# Fitting a minibinder to a charged helical surface

How does a small protein grip a surface where short, greasy side chains lie beside long, charged ones? Nonpolar groups need close cover, while charges need either water or a partner. This is the problem posed by our target, a sequence from bacterial phosphoribosylglycinamide formyltransferase that may represent a single domain.

The target sequence: MNINQRIKILLATEATTLTRVADRLMKEKNHKVTMNNLSRKLRSETIKFTEIEMIADLLGYDIEFVKRK

The starting binder, a helical protein of 94 residues: NIEFDLDDVVEDDEEFERVLKEFAKLFESFDEDVDFVGKGAKSKIAKLIKNQKKIVREEGKKVLKKGGSKSDKAALLDHIETAKIVLQYARENQ

This is the structural model for those sequences.
């Protein structure tokens, strides 16, 4: 799964939308971004990891690197 | 399979209508599969699909009732892409 698919699955799991996430990024994290800009960066895989971290935090998720055995 | 450029579709009413029509076909097809397979069983995937149908229906009403702004159309198209991803995920993880 690419990053767009991963984030979209998280949004669906939490029954929320990218529009609401964009609003929360502005209001809760002082990060100004439109839904359309966020959508484009997800689809083109140019989104910064710091934005992924903020989205995960809003949704209540930790990001972990799991070492393979 | 729905392939679209969100920026281009927002500006083109004919592409917007095509994307809506293809999306309706995707949901109709998946409902038939879920009814056939999942009649006695509930799963996380069935819940994900139900949530996506509700969101798309609610956002679609905003576009249709209010004479749809470009912002409203863009939001609906992103929800349609999300639903498409969820449906594909569901088919791969049955």
């Amino acid at each position: 799964m690419n990053i767009n698919q991963r984030i979209k699955i998280l949004l669906a799991t939490e029954a929320t939308t990218l529009t609401r996430v964009a609003d929360r990024l502005m209001k809760e994290k002082n990060h100004k971004v439109t839904m359309n800009n966020l959508s484009r960066k997800l689809r083109s895989e140019t989104i910064k990891f710091t934005e992924i971290e903020m989205i995960a935090d809003l949704l209540g998720y930790d990001i972990e690197f799991v070492k393979r055995k | 399979n729905i392939e679209f450029d969100l920026d281009d579709v927002v500006e083109d009413d004919e592409e917007f209508e095509r994307v809506l029509k293809e999306f309706a076909k995707l949901f109709e097809s998946f409902d038939e599969d879920v009814d056939f397979v999942g009649k006695g069983a509930k799963s996380k995937i069935a819940k994900l699909i139900k949530n996506q149908k509700k969101i798309v229906r609610e956002e679609g009403k905003k576009v249709l009732k209010k004479g749809g702004s470009k912002s409203d159309k863009a939001a609906l198209l992103d929800h349609i892409e999300t639903a498409k991803i969820v449906l594909q995920y569901a088919r791969e993880n049955q």

The structures are computed, and each edit's effect is inferred from a model's view of the interface, not measured. Every trial edits the best design so far.

## 1. Ala74→Tyr

We begin in the binder's fourth helix, where Ala74 only grazes the target's Met35. Ala74→Tyr is predicted to improve binding, and we keep it. The tyrosine rests against target Asn36, although binder Asp78 loses touch with target Leu18. The ring probably reaches surface that a methyl group cannot.

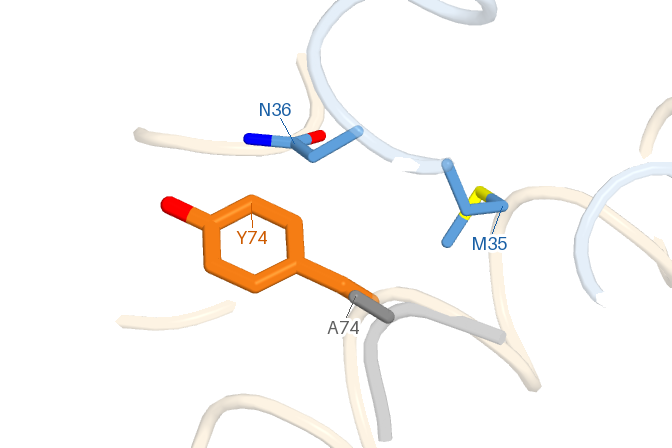
Ala74→Tyr near Met35 and Asn36, with the old side chain gray, the new one orange and target residues blue. Here and below, any dashes link polar atoms that lie close in one sampled model; the description keeps to bonds found in a majority of the models.

## 2. Asp78→Ala

One turn along, Asp78 forms a salt bridge with the target's Lys8, hydrogen-bonds to its Ser39 and lies against its Met35. Asp78→Ala brings a large predicted loss and is dropped. The model can no longer place the binder with confidence, which suggests that this carboxylate anchors the interface.

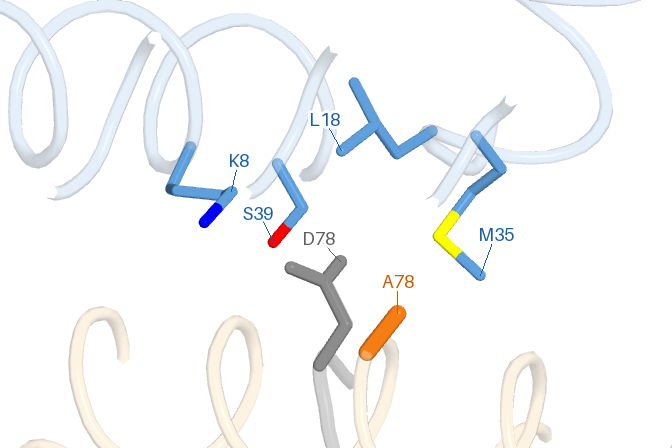
Asp78→Ala beside target Lys8, Leu18, Met35 and Ser39.

## 3. Glu81→Ser/Val86→Ile

Still in the fourth helix, Glu81 hydrogen-bonds to target Asn4, pairs with Lys8 and touches Arg43, while Val86 skims target Ile9 and Ala12. Glu81→Ser/Val86→Ile ranks lower, and we discard it.

Ser81 hydrogen-bonds to target Lys8, and Ile86 meets Lys8 and Ile9. The binder shifts, making new contacts near its N-terminus but losing those with target Thr17 and Asn36. Giving up a salt bridge may be the cost, though either edit could be responsible.

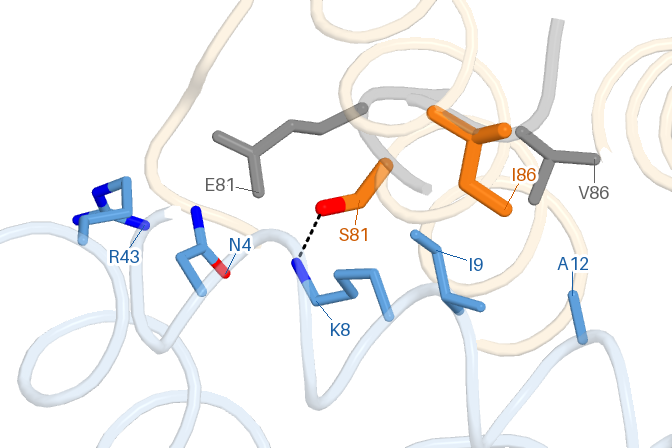
Glu81→Ser/Val86→Ile with target Asn4, Lys8, Ile9, Ala12 and Arg43.

## 4. Leu48→Met

In the binder's third helix, Leu48 sits against target Ala12. With Leu48→Met, the design is more likely to bind, by the model, and the edit stays. Methionine covers target Thr13 as well as Ala12, and binder Tyr74 now touches target Ser39. An unbranched, flexible chain may follow these small residues more closely.

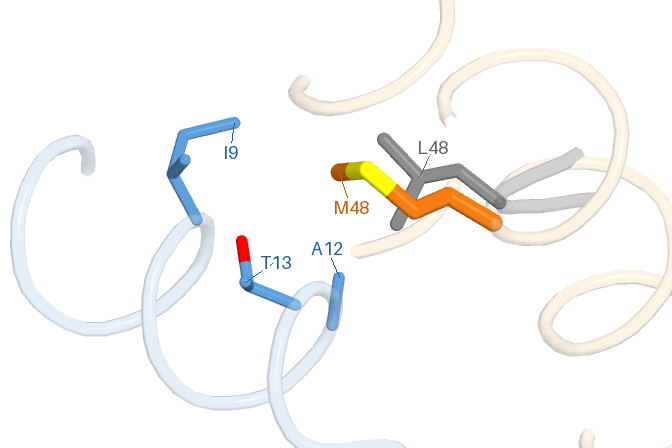
Leu48→Met facing target Ile9, Ala12 and Thr13.

## 5. Ile85→Trp

Back in the fourth helix, Ile85 nestles against the target's Gln5, Lys8 and Ile9. Ile85→Trp is predicted to impair binding severely, so isoleucine remains. Tryptophan touches Gln5 and Lys8 but misses Ile9, and binder Tyr74 leaves target Ser39. The indole is probably too bulky to let the helices settle together.

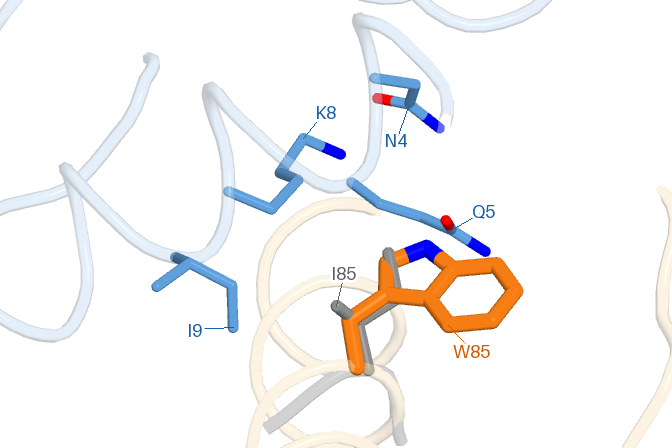
Ile85→Trp beside target Asn4, Gln5, Lys8 and Ile9.

## 6. Met48→His/Ile55→Val

Along the third helix, Met48 covers target Ala12 and Thr13, and Ile55 meets the target's loop at Thr17. Met48→His/Ile55→Val ranks far lower and is set aside.

Histidine retains only Ala12, and the shorter valine has no lasting contact. Binder Ser71 and Val86 pick up target Asn36 and Ala12, respectively, but apparently cannot compensate. Both edits reduce nonpolar cover, so both may contribute.

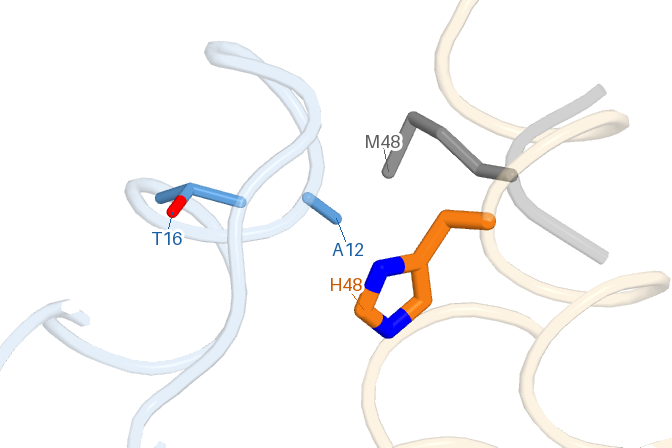
Met48→His near target Ala12 and Thr16, with the old binder laid onto the new pose.

## 7. Lys44→His/Met48→Arg

Lys44 brushes target Thr13, a turn away from Met48 on Ala12 and Thr13. The pair Lys44→His/Met48→Arg gives a large predicted loss, and neither is kept. His44 makes no stable contact, and Arg48 touches only Ala12. A charged group plausibly suits this uncharged patch poorly, although the arginine is not tested alone.

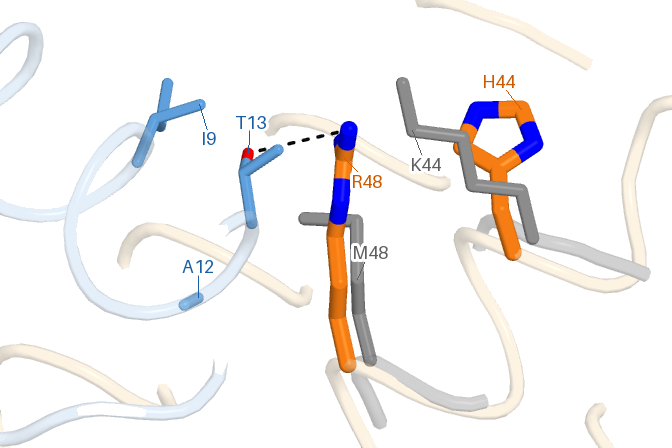
Lys44→His/Met48→Arg opposite target Ile9, Ala12 and Thr13.

## 8. Asp7→Val/Tyr89→Asp

Asp7, in the binder's first helix, forms a salt bridge with target Arg40, and Tyr89, in the fourth, leans on target Ile9. Asp7→Val/Tyr89→Asp is much less likely to bind, by the model, and we drop it.

Val7 loses hold of the target, while Asp89 still touches Ile9. We have broken an ion pair and put a charge against a hydrocarbon, and either could explain the result.

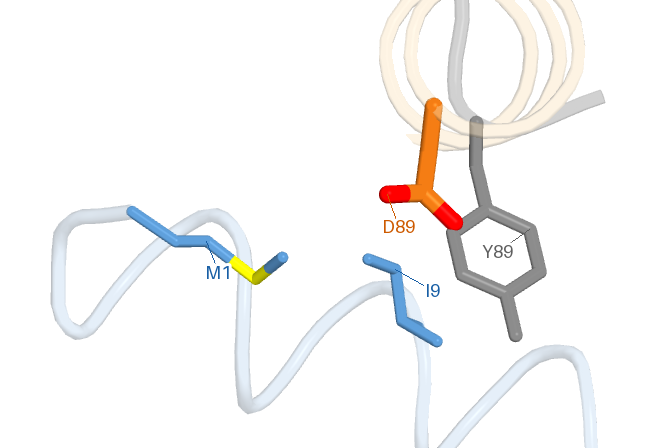
Tyr89→Asp near target Met1 and Ile9.

## 9. Lys44→Ser/Asp78→Trp

Here we revisit Lys44, at the edge of target Thr13, and Asp78, which engages target Lys8, Met35 and Ser39. Lys44→Ser/Asp78→Trp is predicted to impair binding and is not retained.

Ser44 has no steady partner. Trp78 spreads across target Lys8, Leu11, Leu18, Met35 and Ser39, with a backbone hydrogen bond to Lys8, but the salt bridge is gone. Broad packing seems to replace the carboxylate only partly, though the serine may share the cost.

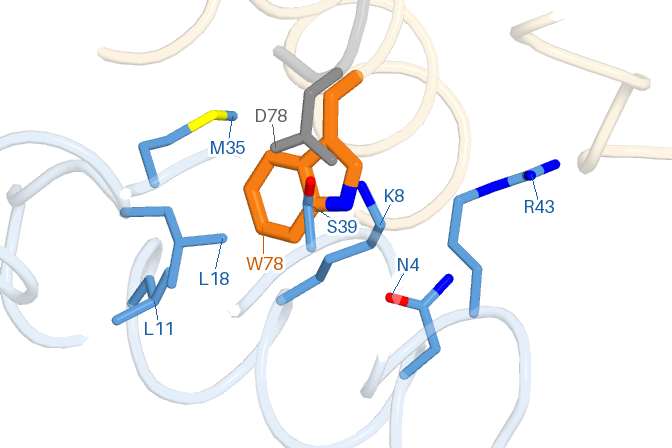
Asp78→Trp among target Lys8, Leu11, Leu18, Met35 and Ser39.

## 10. Asn1→Ser/Gly40→Lys

Asn1 and Gly40 lie in binder loops, without persistent target contacts. Asn1→Ser/Gly40→Lys leaves predicted binding essentially unchanged, and the best design so far stands. Neither new residue engages the target, which probably explains the indifference.

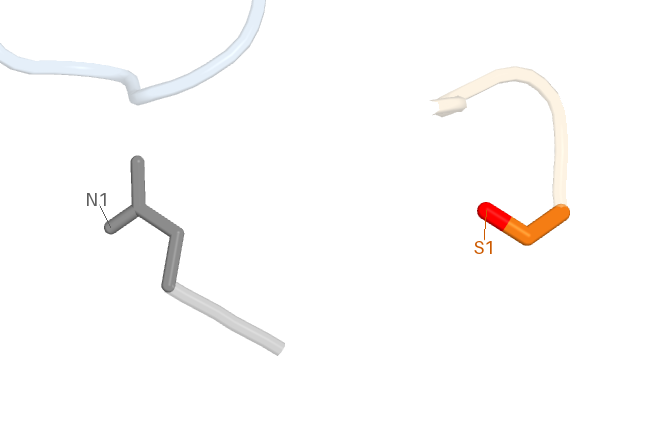
Asn1→Ser, with the old binder laid onto the new pose and no target residue near enough to draw.

## 11. Leu6→Phe/Glu81→Asp

Leu6, in the first helix, rests on target Arg43. Glu81 hydrogen-bonds to target Asn4 and forms salt bridges with Lys8 and Arg43. Leu6→Phe/Glu81→Asp yields a predicted gain, and both edits go forward.

Phe6 stays on Arg43, while Asp81 keeps Asn4 and Lys8 but releases the arginine. An aromatic face can suit a guanidinium group, and a shorter acid has less flexibility to lose on binding. We cannot tell which edit earns the credit.

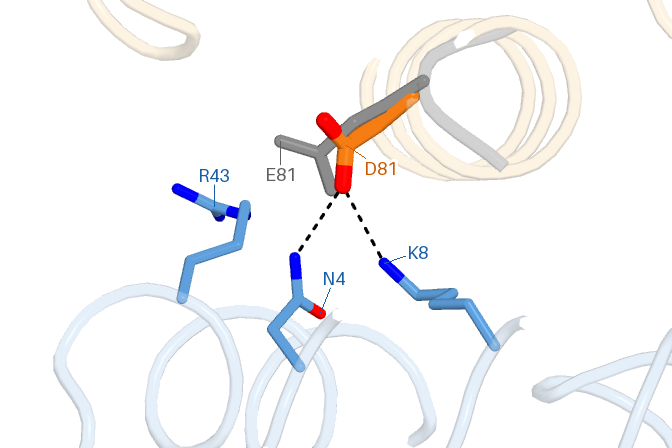
Glu81→Asp with target Asn4, Lys8 and Arg43.

## 12. Phe6→Asp/Asp81→Trp

Now Phe6 lies on target Arg43, and Asp81 holds target Asn4 and Lys8. Phe6→Asp/Asp81→Trp ranks lower, so we leave it behind.

Asp6 finds no steady partner, and Trp81 lies against Arg43 without the former polar bonds. The binder moves, and its Asp7 parts from target Arg40. Covering the arginine from another position apparently does not repay these losses.

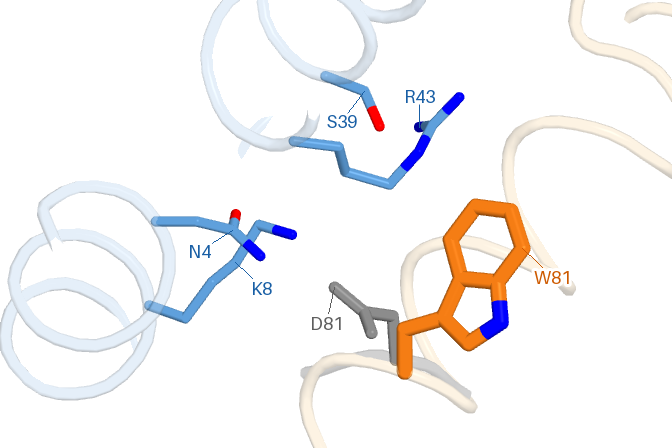
Asp81→Trp near target Asn4, Lys8, Ser39 and Arg43.

## 13. Gln52→Val/Ile85→Ala

Gln52, in the third helix, lightly touches target Ala12, while Ile85 meets target Gln5, Lys8 and Ile9. Gln52→Val/Ile85→Ala ranks about level and is not adopted.

Val52 settles on Ala12, and binder Asn51 gains a hydrogen bond to that residue's backbone and a contact with target Ala15. Ala85 loses Ile9, so gains and losses may cancel. Tryptophan at 85 also lost Ile9, which points to bulk as its likelier problem.

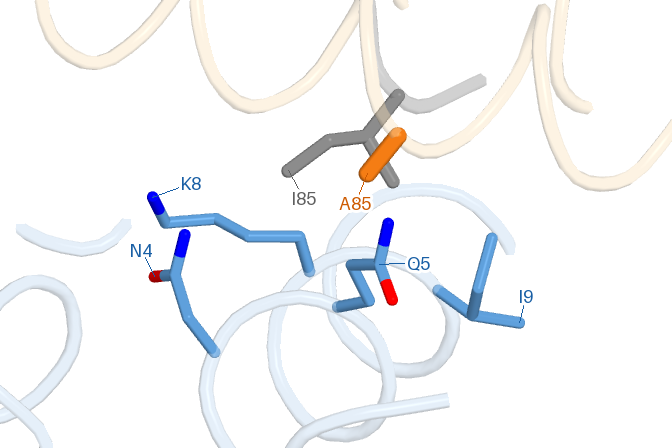
Ile85→Ala beside target Asn4, Gln5, Lys8 and Ile9.

## 14. Met48→Tyr/Ala75→Tyr

Met48 spans target Ala12 and Thr13, and Ala75, in the fourth helix, just reaches target Met35. For Met48→Tyr/Ala75→Tyr the predicted loss is large, and we keep neither.

Tyr75 lies against Met35, but Tyr48 misses Thr13, and binder His79 comes away from target Thr17. The rings may crowd the interface. Every replacement for Met48 has lost Thr13, though each came with another edit.

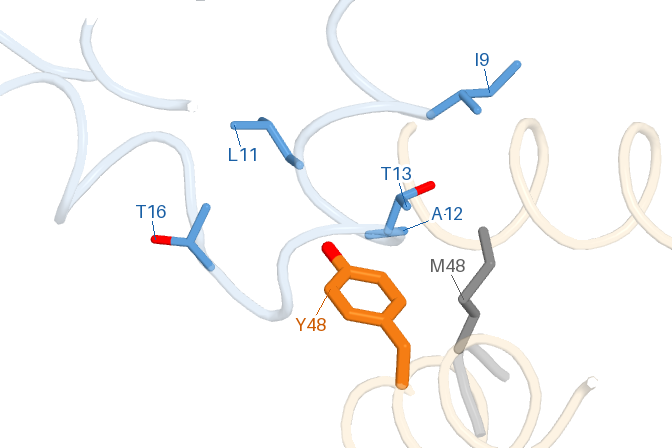
Met48→Tyr facing target Ile9, Leu11, Ala12, Thr13 and Thr16.

## 15. Asp31→Glu/His79→Asp

Asp31, in the second helix, has no regular target contact, and His79, in the fourth, rests on target Thr17. Asp31→Glu/His79→Asp is predicted to improve binding, and we carry both forward.

Glu31 remains unengaged, and Asp79 only grazes Thr17. Elsewhere, binder Met48 reaches target Ile9, Tyr74 hydrogen-bonds to target Arg43, and Asp78 regains target Leu18. The binder may seat better, but the edited residues' own contacts do not explain the gain.

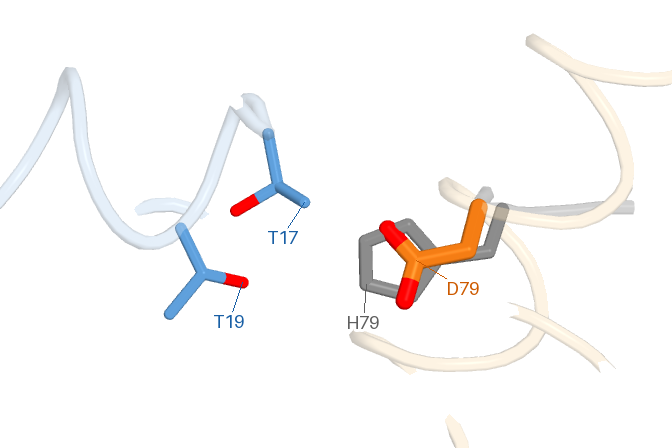
His79→Asp near target Thr17 and Thr19.

## 16. Asp79→Ala

Asp79 has only that light touch on target Thr17. Asp79→Ala makes the design less likely to bind, by the model, so aspartate stays. Alanine has no lasting contact, and binder Tyr74 loses its hydrogen bond to target Arg43. Since aspartate outranks alanine, shrinking the histidine is probably not the whole story; attraction to the positively charged target may help.

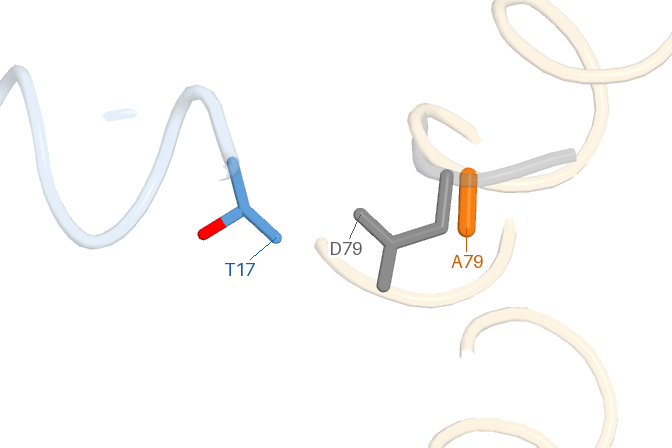
Asp79→Ala near target Thr17.

## What this target wants

The best design overall comes from trial 15 and carries Leu6→Phe/Asp31→Glu/Leu48→Met/Ala74→Tyr/His79→Asp/Glu81→Asp. It ranks far higher than the start, and its interface is predicted with confidence.

The final sequence: NIEFDFDDVVEDDEEFERVLKEFAKLFESFEEDVDFVGKGAKSKIAKMIKNQKKIVREEGKKVLKKGGSKSDKYALLDDIDTAKIVLQYARENQ

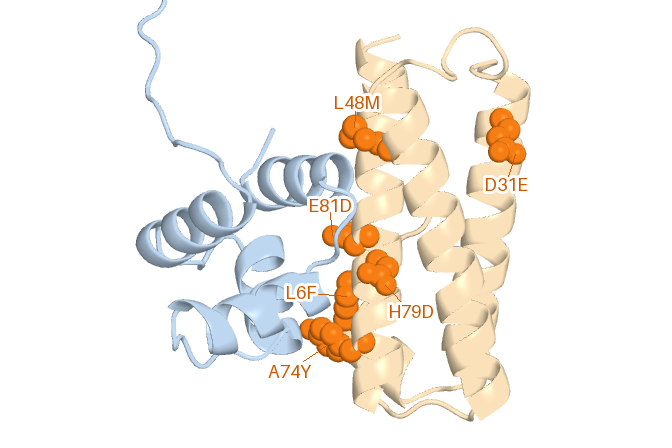
The final complex, with the target pale blue, the binder pale orange and side chains that differ from the start as orange spheres.

The predictions favor acids around the target's Lys8. The clearest case is binder Asp78, which also hydrogen-bonds to target Ser39, supported by Asp81, which reaches target Asn4. Aspartate is also preferred to alanine at binder position 79, for less certain reasons.

Around those charges, the predictions favor well-fitted packing. Flexible Met48 covers the target's Ile9, Ala12 and Thr13, and Tyr74 lies over its Met35 and Asn36 while bonding to its Arg43. With less direct evidence, binder Phe6 suits target Arg43, Ile55 suits target Thr17, and Ile85 and Tyr89 suit target Ile9.

The changes to avoid, by the model, are removing the acid at binder position 78 and putting tryptophan at 85. Paired edits also caution against rings or a positive charge at 48, and against losing the acids at 7 and 81.